# Refining a nanobody against acylphosphatase

The binder covers a stretch of β-strand on the acylphosphatase of *Polaromonas naphthalenivorans*, the proline-rich loop that follows it, and side chains from nearby strands. It is a 121-residue nanobody, which meets this surface with its three variable loops (CDR1, CDR2 and CDR3) and part of its framework. All structures and outcomes here are computed, and none has been checked by experiment.

Target sequence: MQSDKDKTFDSWLVKAIGRVQGVGYRDACIRYARAQDITGWVRNRVDGSVELMLQGSKEQLADMCRWLRDGIPAAHVEKLEVSKVPPPSPRLNRFDRLPNL

Starting binder: QVQLVESGGGMVQPGGSLRLSCAASGFTISTSWMSWVRRAPGKGPEWVSTILPDGSYISYADSVKGRFTISRDNAKNTLYLQMNSLKPEDTALYYCARYVPSSGGEGVQHWGQGTQVTVSS

Folding the sequences together gives this model.
Amino acid sequence: MQSDKDKTFDSWLVKAIGRVQGVGYRDACIRYARAQDITGWVRNRVDGSVELMLQGSKEQLADMCRWLRDGIPAAHVEKLEVSKVPPPSPRLNRFDRLPNL
Amino acid sequence: QVQLVESGGGMVQPGGSLRLSCAASGFTISTSWMSWVRRAPGKGPEWVSTILPDGSYISYADSVKGRFTISRDNAKNTLYLQMNSLKPEDTALYYCARYVPSSGGEGVQHWGQGTQVTVSS
């Protein structure tokens, strides 16, 4: 549904680096993203990082990134790399766990 | 230098099929986020389909689901779009696109020149 507040969406590819695997990070990401109506996906990478695609308003994604850094007590995020995906981009309808890469 | 060369377009009747190819050079297609994008006459670009590097995530625009299939051949460094049950509204210039992430900024998209698909009686 479109509203005057949020008729567009941004897409950000995010890589969380640090102690982020094996600590419930992906499950926390899924719960938070769904609660905030953020769509996309999350997966573990073989290099130890967690990779996310996030879609929503700029405000939603900025909040999500702040939470990704500081909002998950069992994790220690050393670095969060954010790359913005220019349009036209895929429109994702859910927030999913993808297979590990 | 990065290059994307689309081919396989042409004229077909409604209900027909075409397979588009995108030959990539200057980078390895298997390590890239690849998409098909189309531009119909008088319209802006429309996303069609995306395949992630590992091939584990594939997505399609609602308008083409069930009719189009994205695929790639890593050995030939080539992306494909199989288009079945073509409709007049599929008439467009079809582009192959590569997304390259850029930490802390906007990622870069590379485009080919496009290949024309025309669906008419």
């Amino acid at each position: 549904m479109q509203s005057d507040k949020d008729k567009t969406f941004d897409s950000w590819l995010v890589k969380a680096i640090g102690r982020v695997q094996g600590v419930g990070y992906r499950d926390a990401c899924i719960r938070y993203a769904r609660a905030q109506d953020i769509t996309g996906w999350v997966r573990n990478r073989v290099d130890g990082s967690v990779e996310l695609m996030l879609q929503g308003s700029k405000e939603q994604l900025a909040d999500m990134c702040r939470w990704l850094r500081d909002g998950i007590p069992a994790a220690h995020v050393e670095k969060l790399e954010v790359s913005k995906v220019p349009p036209p981009s895929p429109r994702l309808n859910r927030f999913d766990r993808l297979p590990n890469l | 230098q990065v290059q994307l060369v689309e081919s396989g377009g042409g004229m077909v009747q409604p209900g027909g099929s075409l397979r588009l190819s995108c030959a990539a050079s200057g980078f390895t297609i298997s390590t890239s986020w690849m998409s098909w994008v189309r531009r119909a006459p008088g319209k802006g670009p429309e996303w069609v389909s995306t395949i992630l590097p590992d091939g584990s995530y594939i997505s399609y625009a609602d308008s083409v689901k069930g009719r189009f299939t994205i695929s790639r051949d890593n050995a030939k460094n080539t992306l494909y779009l199989q288009m079945n049950s073509l409709k007049p509204e599929d008439t467009a210039l079809y582009y192959c696109a590569r997304y390259v992430p850029s930490s802390g900024g906007e990622g870069v998209q590379h485009w080919g020149q496009g290949t024309q698909v025309t669906v008419s009686s």

Numbering runs sequentially along each chain and follows no antibody scheme. Target residues are labelled as such, and all others belong to the binder. Each round mutates the working design, the best one so far, and is judged against it.

## 1. T31→E and S102→T

With T31→E in CDR1 and S102→T in CDR3, binding is expected to stay about level. Neither threonine nor glutamate at 31 makes steady contact with the target. Position 102 hydrogen-bonds to target S83 through its backbone, which may explain why threonine serves as well as serine. Elsewhere, Q109 loses its hydrogen bond to the backbone of target P86. The starting binder remains the working design.

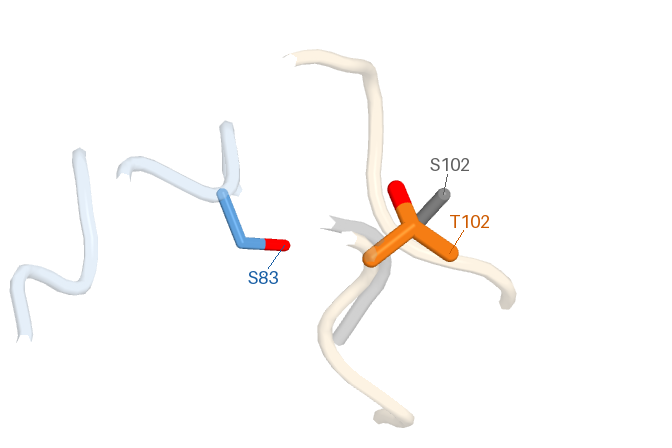
S102→T beside target S83, with the old side chain in gray, the new one in orange and the target in blue. Each close-up shows one of several predicted models, with close polar atoms joined by dashes; the text counts only contacts that most of the models share.

## 2. G105→Y and E106→Y

Per the model, G105→Y and E106→Y in CDR3 probably lower affinity. G105 pairs backbone to backbone with target K84, while E106 only grazes target K84 and P86. The variant cannot be placed reliably, so its contacts are unknown. Large rings may crowd this close approach, but neither mutation can be blamed alone. Both are dropped.

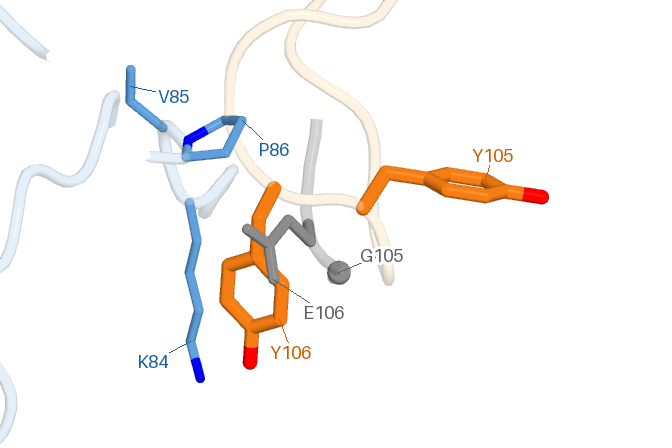
G105→Y and E106→Y laid onto the earlier design's pose, near target K84, V85 and P86.

## 3. Y99→I

Y99→I in CDR3 is predicted to leave the nanobody binding about as tightly. Tyrosine lies against target K84, V85 and P86, and hydrogen-bonds to target S83 and the backbone of target K84. Isoleucine keeps only the contact with target P86.

The loop's other contacts shift too. S102, G104 and G107 lose their original backbone bonds, while S102 gains one to target K84, Q109 bonds to the backbone of target P87, and P101 meets target V85. These gains may offset the losses. Y99 stays.

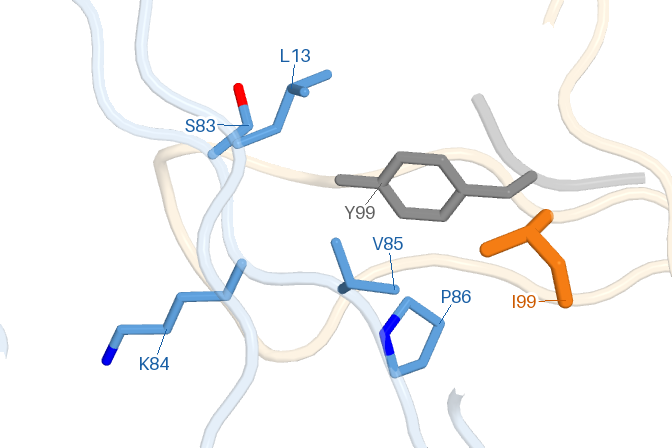
Y99→I with target L13 and S83 through P86.

## 4. G104→D

For G104→D in CDR3, the prediction is tighter binding. Glycine forms a backbone hydrogen bond with target V82, whereas aspartate only brushes that residue. Q109 also loses its bond to the backbone of target P86. The contacts do not explain the gain, but D104 enters the working design.

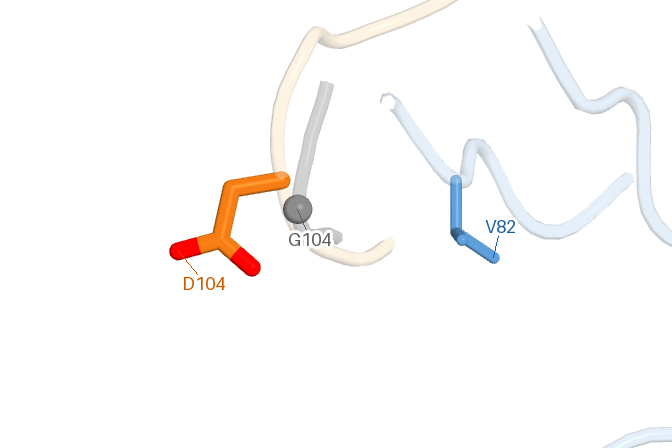
G104→D beside target V82.

## 5. Y99→H

The Y99→H variant is modelled as engaging the target far less strongly. Tyrosine here hydrogen-bonds to target S83 and rests on target V85 and P86, while the histidine variant has no dependable placement. Since isoleucine is tolerated in round 3, the likelier problem is histidine's polarity beside these nonpolar residues, more than its smaller size. Y99 is kept.

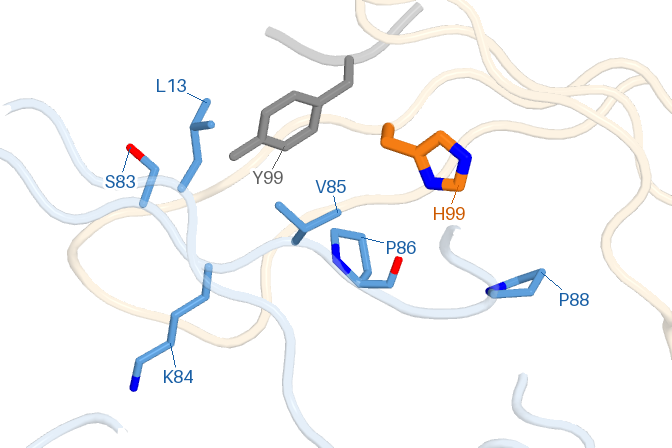
Y99→H with target L13, S83 through P86, and P88.

## 6. L52→F and Y99→F

Introduced together, L52→F in CDR2 and Y99→F are roughly neutral for predicted binding. F52 keeps leucine's contact with target W41 and adds target P90. Lacking a hydroxyl, F99 gives up the hydrogen bonds to target S83 but lies against target K84, V85 and P86. The mutations could each be neutral or could cancel out. Neither is adopted.

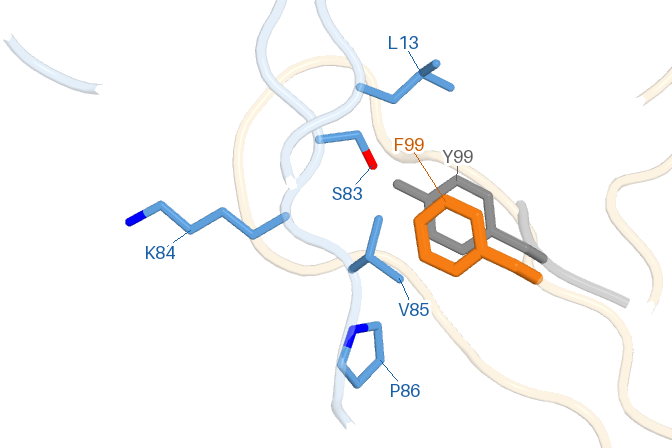
Y99→F with target L13 and S83 through P86.

## 7. S103→T and Q109→Y

Once S103→T and Q109→Y are made in CDR3, binding is expected to increase. T103 retains serine's contact with target E81 and adds a backbone bond to target V82. Y109 sits against target P86 as glutamine does, and also hydrogen-bonds to the backbone of target P86 and P88. Tyrosine suits proline-rich stretches, offering a flat ring to the prolines and a donor to their carbonyls. Either mutation could supply the gain, and both are carried forward.

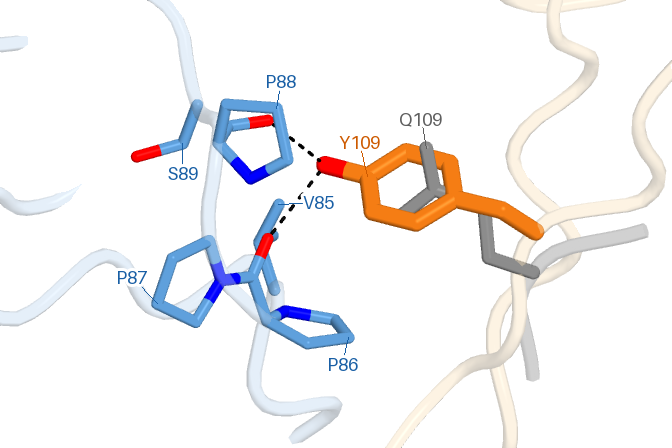
Q109→Y along target V85 through S89.

## 8. W33→L and Y57→L

The model suggests that W33→L in CDR1 and Y57→L in CDR2 lower affinity. W33 spans a hydrophobic patch formed by target L13, M53, V85 and P90, while L33 scarcely reaches target M53. At 57, leucine keeps target L98 but loses target L92. A new salt bridge between D54 and target R43 apparently cannot make up for the reduced coverage. Both aromatic residues stay.

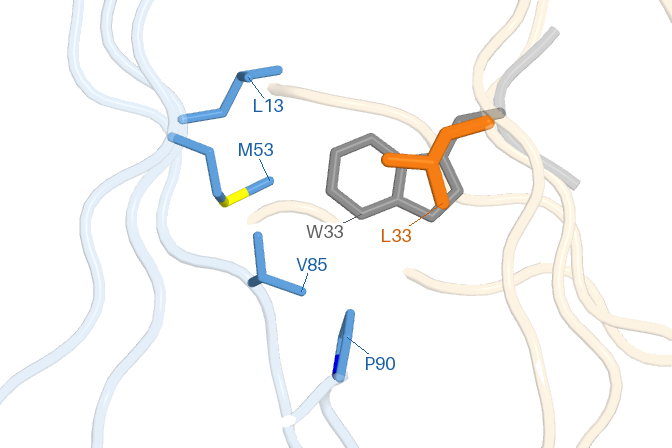
W33→L with target L13, M53, V85 and P90.

## 9. D54→M and Y109→E

For D54→M in CDR2 with Y109→E, the prediction is much looser binding. In the working design, D54 touches target L101 and Y109 bonds to the backbone of target P86 and P88. The variant's position is too uncertain to read contacts from. Glutamate lacks tyrosine's ring and donor, which makes it a suspect, although this round cannot separate the mutations. The pair is discarded.

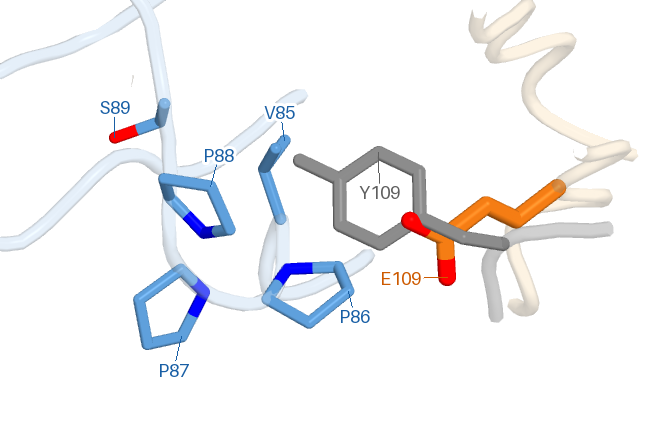
Y109→E along target V85 through S89.

## 10. Y99→F

The Y99→F variant is computed to engage the target about as strongly as the working design. Phenylalanine keeps the contact with target V85, but loses the one with target P86 and the hydrogen bonds to target S83 and K84. The hydroxyl therefore seems dispensable. With no gain, Y99 remains.

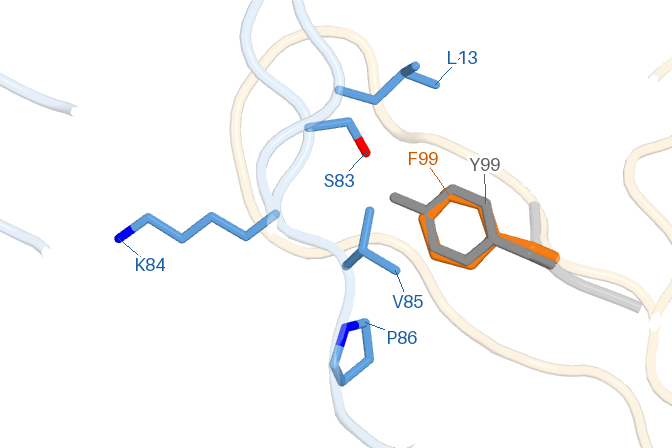
Y99→F beside target L13, S83, K84, V85 and P86.

## 11. Y99→E

Introduced into this binder, Y99→E is a large setback for predicted binding. Tyrosine covers target V85 and P86, while no trustworthy complex emerges with glutamate. Burying a charge against nonpolar side chains is costly, which plausibly accounts for the result. The mutation is rejected.

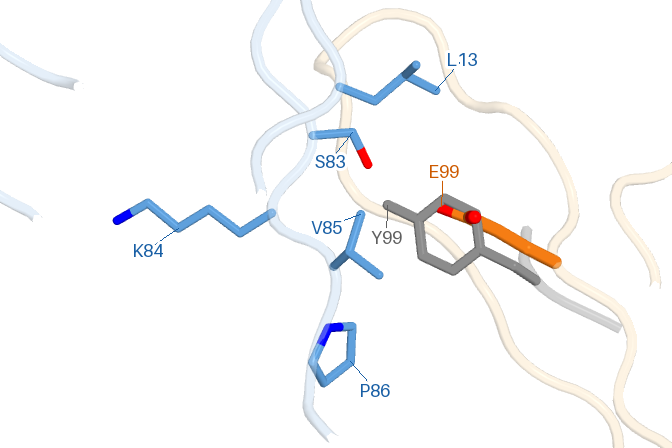
Y99→E laid onto the earlier design's pose, with target L13 and S83 through P86.

## 12. E106→G and V108→S

With E106→G and V108→S in CDR3, binding is expected to decrease. E106 lightly touches target S83, K84 and P86, and glycine skims only the first two. V108 has no lasting contact, while serine just reaches target P86. Elsewhere, P101 loses target L13 and Y99 gains a bond to the backbone of target S83. Such peripheral residues may matter by holding the loop in shape. Neither mutation is kept.

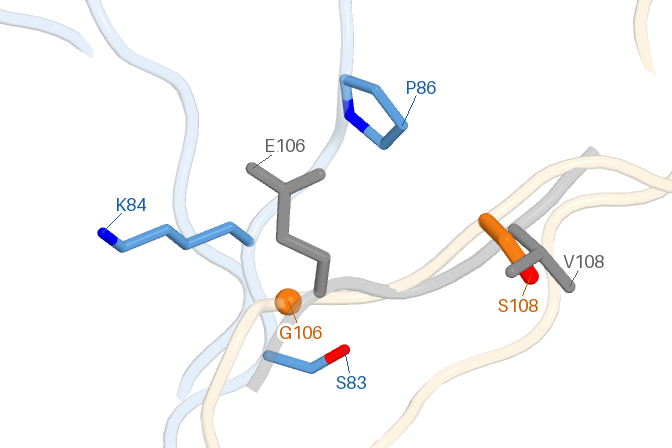
E106→G and V108→S near target S83, K84 and P86.

## 13. Y99→Q

Per the model, Y99→Q probably lowers affinity sharply. Tyrosine's contacts along target S83 through P86 give way to an unresolved binding mode. Glutamine is uncharged, so charge alone cannot explain the pattern at 99. The site appears to need a substantial nonpolar surface, which tyrosine, phenylalanine and isoleucine all supply. The working design is unchanged.

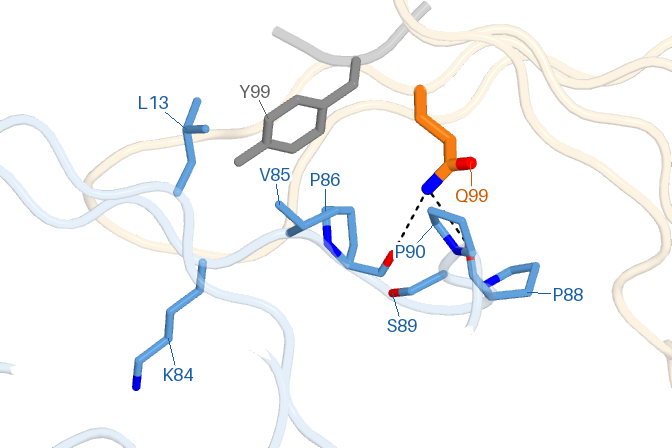
Y99→Q with target L13, K84 through P86, and P88 through P90.

## 14. S102→G and Y109→Q

S102→G and Y109→Q are predicted to leave the nanobody binding less tightly. G102 preserves the backbone bond to target S83. Q109 still meets target P86 but lacks tyrosine's bonds to the backbone of target P86 and P88, and T103 loses target E81. Either mutation could contribute, and both are set aside.

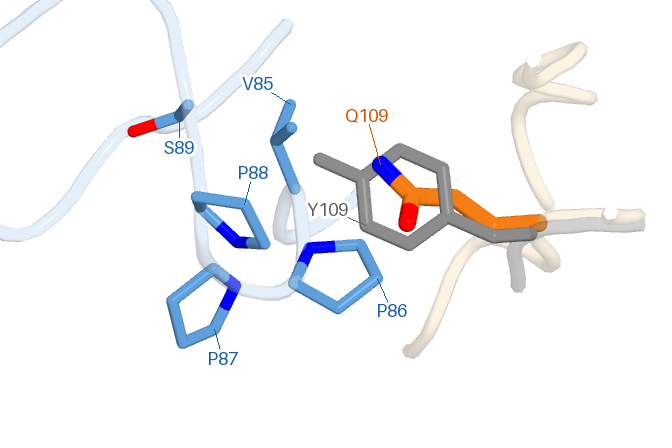
Y109→Q along target V85 through S89.

## 15. S102→G

For S102→G alone, the prediction is looser binding. The backbone bond to target S83 survives, and D104 gains one to target V82, but T50 loses target P90 and T103 loses target E81. Since threonine is tolerated in round 1, glycine may make the loop too flexible. The decline in round 14 thus cannot simply be assigned to position 109. S102 stays.

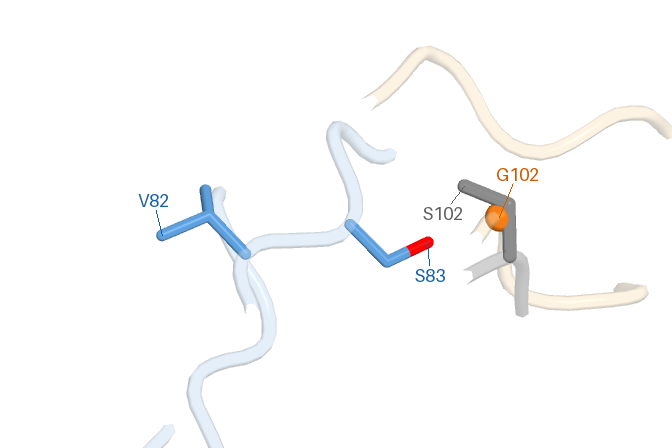
S102→G beside target V82 and S83.

## 16. D104→S and Y109→E

The variant with D104→S and Y109→E is modelled as engaging the target far less strongly. D104 only skirts target L80, E81 and V82, whereas Y109 bonds to the proline-rich loop. The new contacts cannot be assigned with confidence. Y109→E is shared with round 9, which strengthens the suspicion against it. Both mutations are dropped.

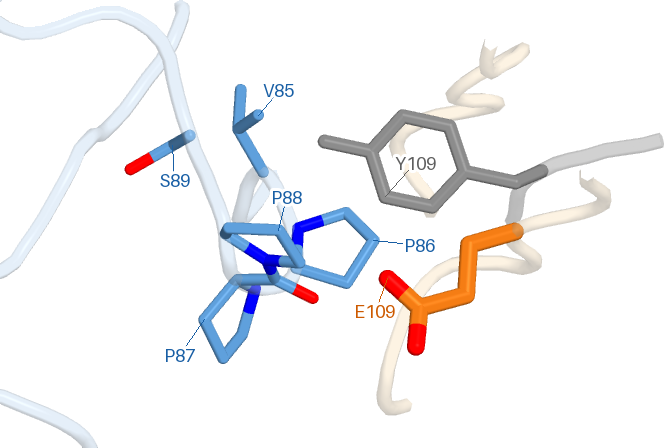
Y109→E with target V85, P86, P87, P88 and S89.

## 17. D54→M

Introduced alone, D54→M is an improvement for predicted binding. Both side chains touch target L101, but nonpolar methionine is probably the better partner for a leucine. E106 also settles against target P86. This result points to Y109→E as the damaging mutation in round 9. M54 joins the working design.

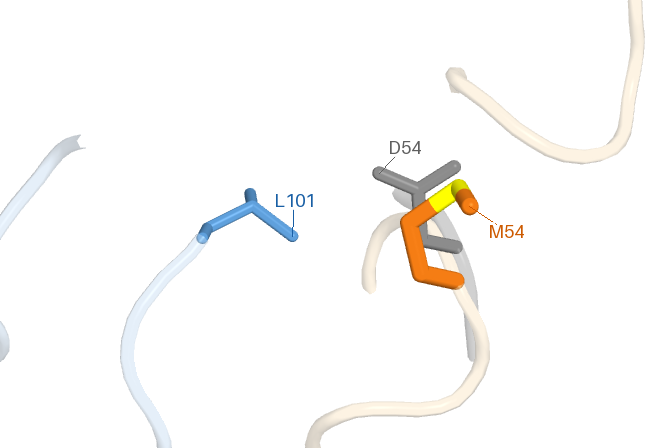
D54→M beside target L101.

## 18. Y99→F

With Y99→F on the updated design, binding is expected to stay about level. Phenylalanine retains the contacts with target V85 and P86 and gives up the hydrogen bonds to target S83 and K84. Again, nonpolar contact seems to be what matters. Y99 is retained.

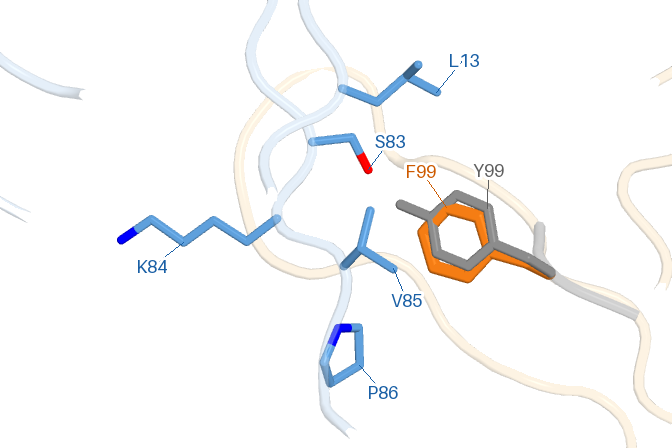
Y99→F near target L13 and S83 through P86.

## 19. L52→F and Y99→F

Per the model, L52→F with Y99→F probably boosts affinity. F52 keeps the contact with target W41 and extends to target L92, while F99 stays against target V85 and P86 without tyrosine's hydrogen bonds. S59 gains a bond to the backbone of target R91, and W47 loses target P88.

Because Y99→F alone is neutral on this design, the gain likely comes from the larger hydrophobic side chain at 52, perhaps in concert with F99. The same pair is neutral in round 6, so its value appears to depend on the mutations adopted since. Both are carried forward.

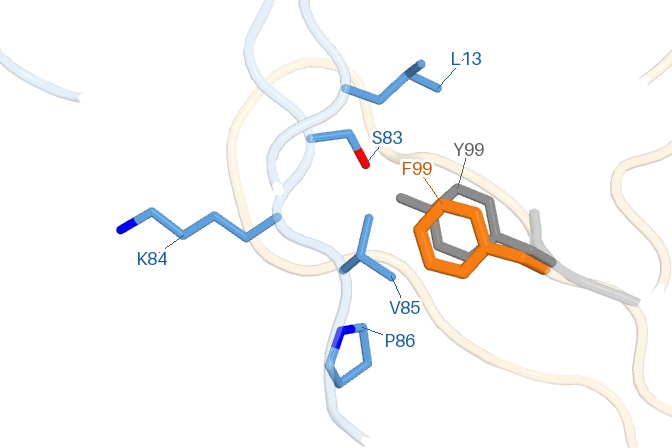
Y99→F alongside target L13, S83, K84, V85 and P86.

## The final design

The best design carries L52→F, D54→M, Y99→F, S103→T, G104→D and Q109→Y. It is predicted to bind far better than the starting binder, and its interface is modelled with confidence.

Final binder: QVQLVESGGGMVQPGGSLRLSCAASGFTISTSWMSWVRRAPGKGPEWVSTIFPMGSYISYADSVKGRFTISRDNAKNTLYLQMNSLKPEDTALYYCARFVPSTDGEGVYHWGQGTQVTVSS

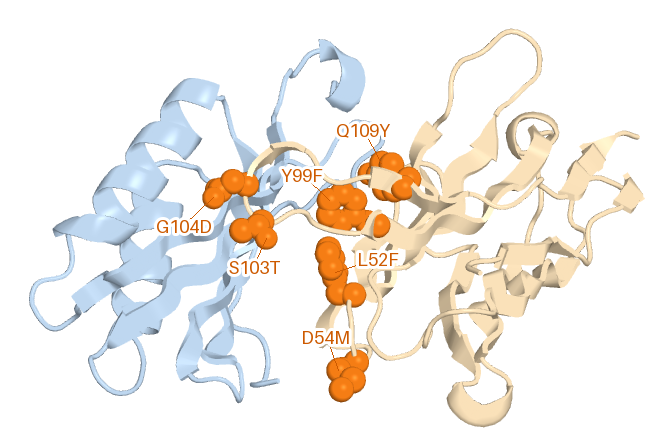
The whole final complex, with the target in pale blue, the binder in pale orange and the side chains that differ from the start as orange spheres.

## What this target wants from a binder

The predictions favor a CDR3 whose backbone hydrogen-bonds along target V82 to K84, here through S102, T103, G105 and G107. Serine or threonine suits 102, and aspartate is preferred to glycine at 104 for reasons that remain unclear. Position 99 calls for a largely nonpolar side chain against target V85 and P86. Tyrosine at 109, adopted together with T103, follows the proline-rich loop, where framework residues V37, P45 and W111 meet target P88.

They also favor broad hydrophobic coverage from the other loops: W33 over target L13, M53, V85 and P90, F52 and Y57 around target W41 and L92, and M54 against target L101.

The predictions argue against histidine, glutamine or glutamate at 99, glycine at 102, and probably glutamate at 109. Three more changes are disfavored as pairs, with the individual effects unknown: leucines at 33 and 57, tyrosines at 105 and 106, and glycine at 106 with serine at 108.